# Side chains at a nanobody interface with a bacterial methyltransferase

Target, bacterial methylated-DNA--protein-cysteine methyltransferase: MQYTAHYNSPFGSMTLASDGTALVGLWFDGQKYFAATLEEEHKQKSLPVFQETCRWLDLYFSGKKPDFLPSLAPKATPFRQKVWDVLLSIPYGETITYGEIARRIGMEKAAHAVGGAVAHNPISVIVPCHRVVGTSGSLTGYADGIDKKVQLLTLEGVDMTQFFMP

Starting binder, a 119-residue nanobody: QVQLVESGGGLVQAGGSLRLSCGASGTTFIAIDMGWYRQASGKQRELVASILLTGIAKYADSVKGRFTISRDNAKNTVYLQMNSLKPEDTAVYYCKALLIEGSGIYDYWGQGTQVTVSS

Folding the sequences together gives this model.
């Protein structure tokens, strides 16, 4: 059984999902792959993990770096989990390339497959797929639109003039 | 092309207030980020405050509680309300805007407006 909640962010409305104890999904409403990992049977419920996630989002969207992490349990293949673990290691206000992620997981020629894993991130913002860019400075894409990626990175203090719109 | 025009600078006594404004013209795009930087004589330009098009603002520690940044997206204009001014706030204040134009992402700067706070 999965549970859901709603959050109104300054960047758009969001849907949260949980297995009862850990966050399993966080999406901007209407993004690509919205709720793709959400089970058919689910219901709205107030949960401690949702309260903690909303506190994290409140801090983040106020322009601060949260100093804690909600409990996360996204369901994934071993490959995707490795990629998402690298995403979680990207510091606030920094970016990394798809190729560097591939190198860190020991699969240096897997940059295209890494791109797929990044795009299917089920926990937007907290697992920071918006911090992944192309080697030459291309912003590449974002599940909720590339303009949102620019806004998220700008909020984090990244110098955006080093990047370009594909 | 894109031009940023600052106004509202001047001479004011310590403890006084000023309101800066800066409008972006020559573009149909709303700036992603707008802000104010200042440069005192002999020093490097430093961020004072910035504000995203969504209204989220950031401040330098030295101005928190005294300065308020705001923006009017319909006019593509940013404002800086400066209260409780100190002589240390004396600087040329520059407006900056971040805009997406085609495939590029660009910073644009105004020419600056002098703020002088007398003791």

The site combined two largely nonpolar regions of the target. The binder's CDR2 loop lay against target P10, F11, F61, T154 and L155, while CDR3 followed the target's C-terminal stretch around M160 and M165. CDR1 touched the helical target residues V150 and T154. Numbering runs sequentially along each chain, without an antibody scheme.

All structures and binding effects here are model predictions, and experiments might show otherwise. Each mutant was made from, and compared with, the best design so far, called the working design. Replacements always refer to the binder.

## CDR3 and the target's methionines

The replacement I100->L altered a residue that rested on target V150 and M165. With it in place, the binder was predicted to underperform the working design. The mutant could not be placed reliably, so contacts offered no explanation, though isoleucine's branching may have fitted better.

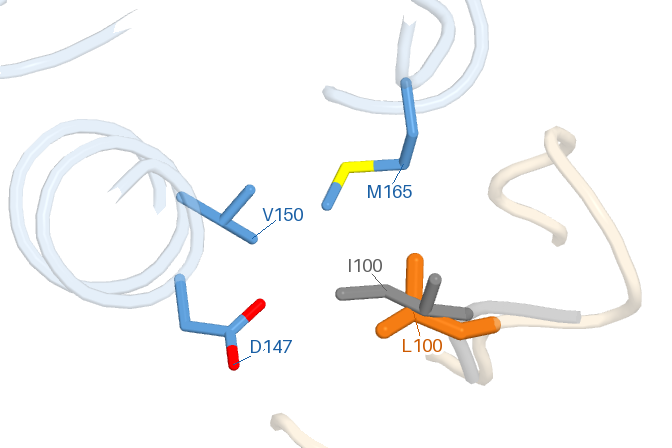
I100->L is shown with the old side chain gray, the new one orange, and target D147, V150 and M165 blue. The close-ups each come from a single predicted structure, whose polar contacts are dashed; the text counts only contacts that most of the models share.

I105->L came with D107->S. Binder I105 had touched target M160 and M165, while D107 lay against target T161, near the like-charged target D159. In predicted binding, the pair was a large step backward. No dependable pose emerged, and neither replacement could be blamed alone.

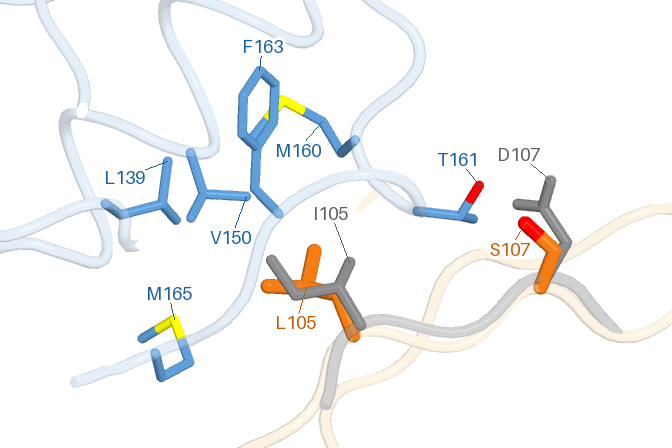
I105->L and D107->S are overlaid on the earlier pose, near target M160, T161 and M165.

## CDR2 and CDR3 across the site

T54->V changed a neighbor of target F11, and its companion S103->R changed a residue hydrogen-bonded, backbone to backbone, with target M165. Predicted affinity increased greatly, and both replacements entered the working design. Binder V54 kept target F11 and added a backbone hydrogen bond to target Q151, although binder L52 lost its F11 contact. R103 kept the original bond, added another to the backbone of target M165, and leaned on target F164. Valine plausibly suited its nonpolar neighbor and arginine offered reach, but their shares of the gain were not separated.

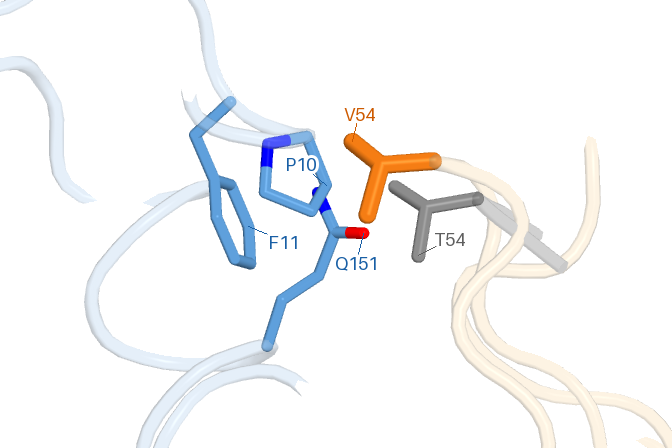
T54->V is shown beside target P10, F11 and Q151.

I56->R changed a residue nestled among target P10, F11, F61 and L155. Placed in the working design, it shifted modelled binding very unfavorably. Arginine kept target P10 and F61 and hydrogen-bonded to the F61 backbone, but lost F11 and L155. Binder L52 regained target F11, yet the new contacts apparently could not replace isoleucine's nonpolar fit.

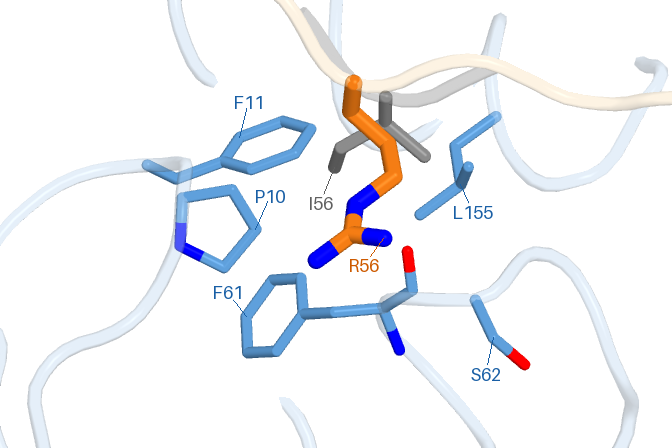
I56->R is shown among target P10, F11, F61 and L155.

I56->G removed that same side chain, while L98->P changed a contact with target M160. This mutant's computed affinity came out far behind the working design's. Its pose was uncertain; lost packing, a backbone constrained by proline, or both could have been responsible.

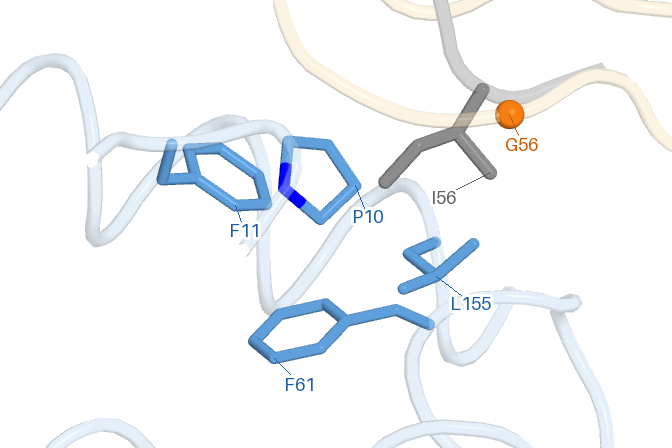
I56->G is overlaid on the earlier pose, beside target P10, F11, F61 and L155.

A57->W, at a residue that grazed target S62, was paired with R103->L, at the contact with target F164 and M165. Together they left the predicted hold much looser. The model settled on no clear arrangement. Tryptophan's bulk or the loss of arginine's polar end may have mattered.

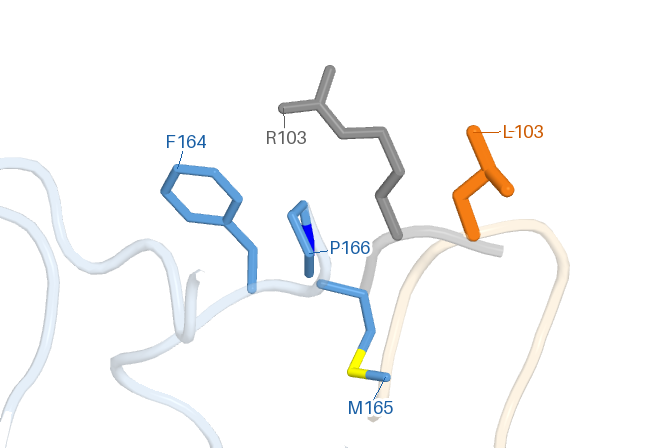
R103->L is overlaid on the earlier pose, near target F164, M165 and P166.

L98->Y and R103->K changed the leucine on target M160 and the arginine on target F164 and M165. With both in place, the binder was expected to fall well short of the working design. Y98 reached target T154, M160 and T161, binder I105 gained target V150, and binder D107 no longer sat close to target D159. K103 retained only the backbone-to-backbone bond. Arginine's lost contacts, or an awkward fit of tyrosine, may have outweighed the additions.

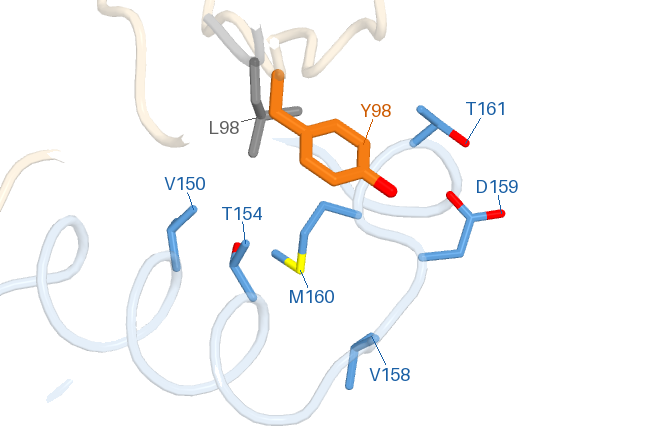
L98->Y is shown near target T154, M160 and T161.

I56->E put an acid where isoleucine had met target P10, F11, F61 and L155. For predicted binding, this was a major setback. Like arginine, glutamate kept target P10 and F61 but lost F11 and L155, while binder L52 regained F11. Similar results with opposite charges suggested that this patch preferred a nonpolar side chain.

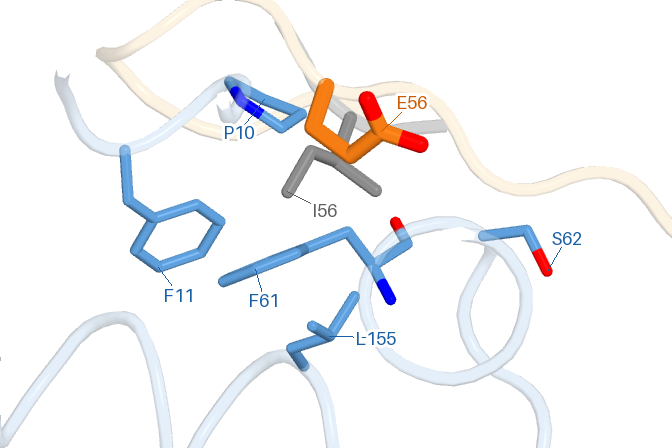
I56->E is shown among target P10, F11, F61 and L155.

R103->P alone replaced the residue lying along target F164 and M165. Computed affinity decreased sharply relative to the working design. No trustworthy pose resulted, but proline lacks both arginine's reach and a backbone NH, and may have disrupted the pairing with target M165.

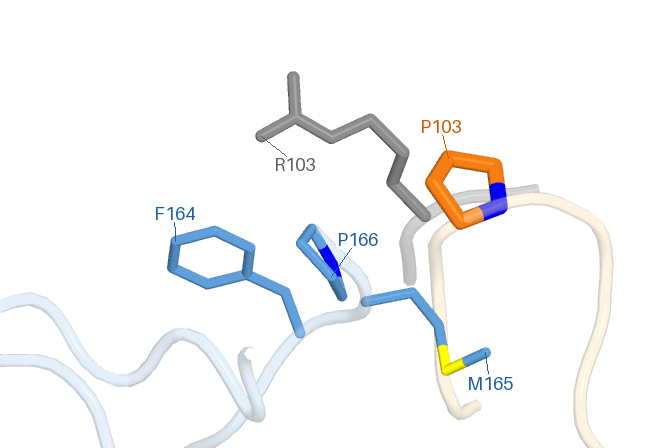
R103->P is shown beside target F164, M165 and P166.

A57->L and R103->T changed the glancing contact with target S62 and the contact with target F164 and M165. The pair shifted predicted binding unfavorably. L57 still only brushed target S62, and T103 kept just the backbone-to-backbone bond. Losing arginine's extra contacts was a plausible cause, though not an isolated one.

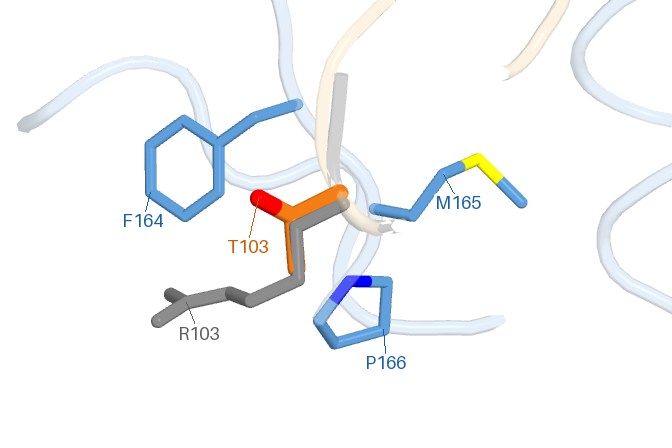
R103->T is shown beside target F164, M165 and P166.

## The edges of the interface

T28->S changed a CDR1 residue with no lasting target contact. The mutant's predicted affinity came out ahead, and S28 joined V54 and R103 in the working design. Serine made no consistent contact either, so contacts did not explain the gain.

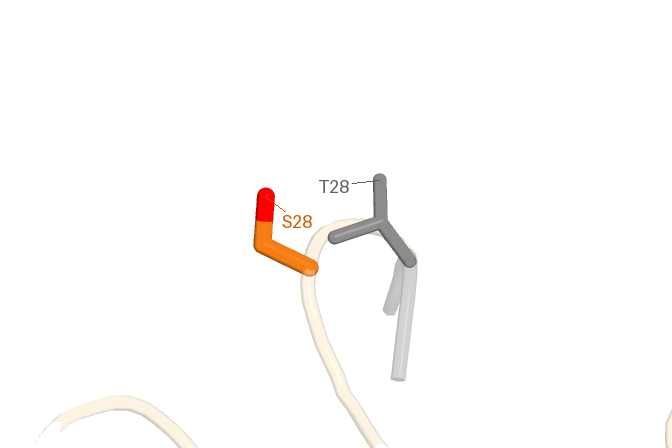
T28->S is shown with the old binder overlaid on the new pose and no target residue close enough to draw.

K58->S replaced a lysine hydrogen-bonded to the backbone of target L155, alongside Y106->F at a residue skimming target T161. The modelled hold became much looser. F106 still skimmed target T161, but S58 made no stable contact. Binder I32, L52 and L53 also lost contacts that they had made with target Q151 in the working design. Serine was probably too short to supply lysine's bond, though F106 could have contributed.

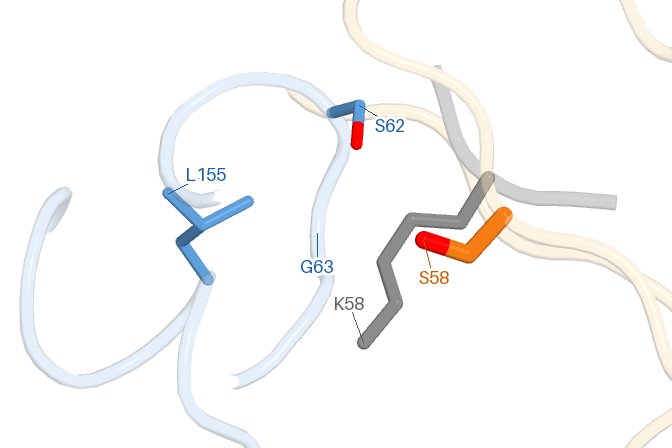
K58->S is shown near target S62, G63 and L155.

## Around the methionines and the target helix

I100->V shrank a side chain resting on target M165, while I105->W enlarged one on target M160. With these in place, the binder was predicted to underperform the working design by a wide margin. Its placement was unresolved. Both new residues were nonpolar, suggesting that size and shape also mattered.

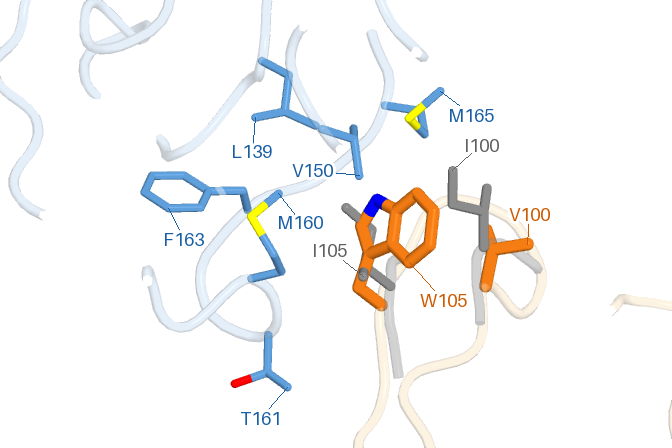
I100->V and I105->W are shown near target V150, M160, F163 and M165.

V54->N changed a residue that touched target P10, F11 and Q151 and bonded to Q151 through its backbone. In modelled binding, it was a large step backward. The pose shifted: N54 kept target F11 and hydrogen-bonded to the backbone of target P10, but binder positions 32, 52, 53 and 54 lost contacts with target Q151. Compact, nonpolar valine may have seated CDR2 better against the helix.

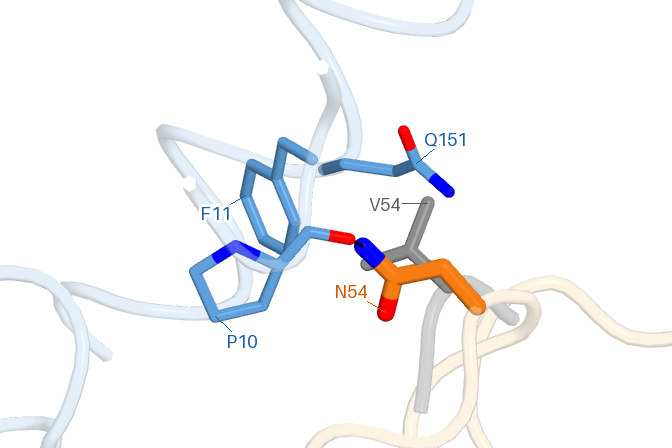
V54->N is shown beside target P10, F11 and Q151.

D33->E lengthened a side chain lying on target T154, and G102->V added one where glycine had grazed target M165. Predicted affinity decreased greatly. Both local contacts persisted and binder I105 gained target V150, but binder I32, L52 and L53 again lost contacts with target Q151. Extra bulk at either position may have disturbed the fit.

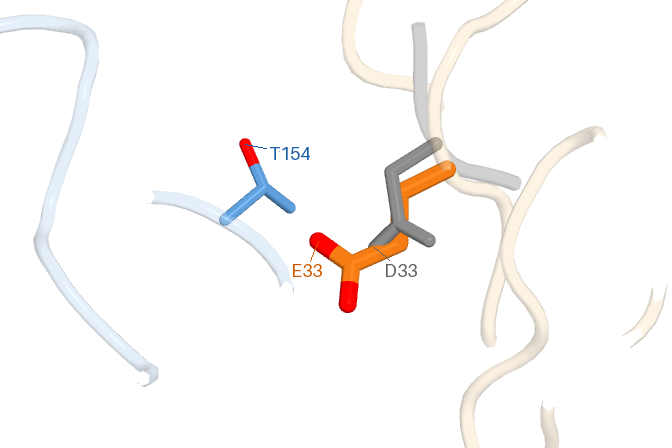
D33->E is shown beside target T154.

## The interface as a whole

The best design overall carried T28->S, T54->V and S103->R. It was predicted to bind far better than the start, and its interface was modelled with confidence.

Final binder: QVQLVESGGGLVQAGGSLRLSCGASGTSFIAIDMGWYRQASGKQRELVASILLVGIAKYADSVKGRFTISRDNAKNTVYLQMNSLKPEDTAVYYCKALLIEGRGIYDYWGQGTQVTVSS

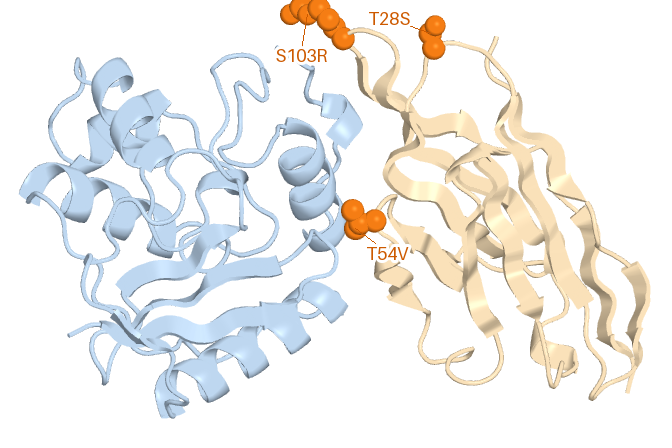
The final complex is shown with the target pale blue, the binder pale orange, and side chains that differ from the start as orange spheres.

In CDR2, the predictions favored branched, nonpolar side chains: V54 against target P10 and F11, and I56 reaching target F61 and L155 as well. The preferred pose also held binder I32 and L52 through V54 against target Q151, D33 against target T154, and K58 bonded to the backbone of target L155. In CDR3, they favored aliphatic L98, I100 and I105 over the target's methionines, with R103 supplying both packing on target F164 and hydrogen bonds to the backbone of target M165. Binder S28 was preferred for reasons the contacts did not reveal.

The predictions argued most directly against a charge at binder position 56, asparagine at 54, proline at 103 and, less strongly, leucine at 100. Shortening K58 or adding bulk at 33, 57, 98, 102 or 105 also looked unfavorable, although that evidence came only from paired replacements.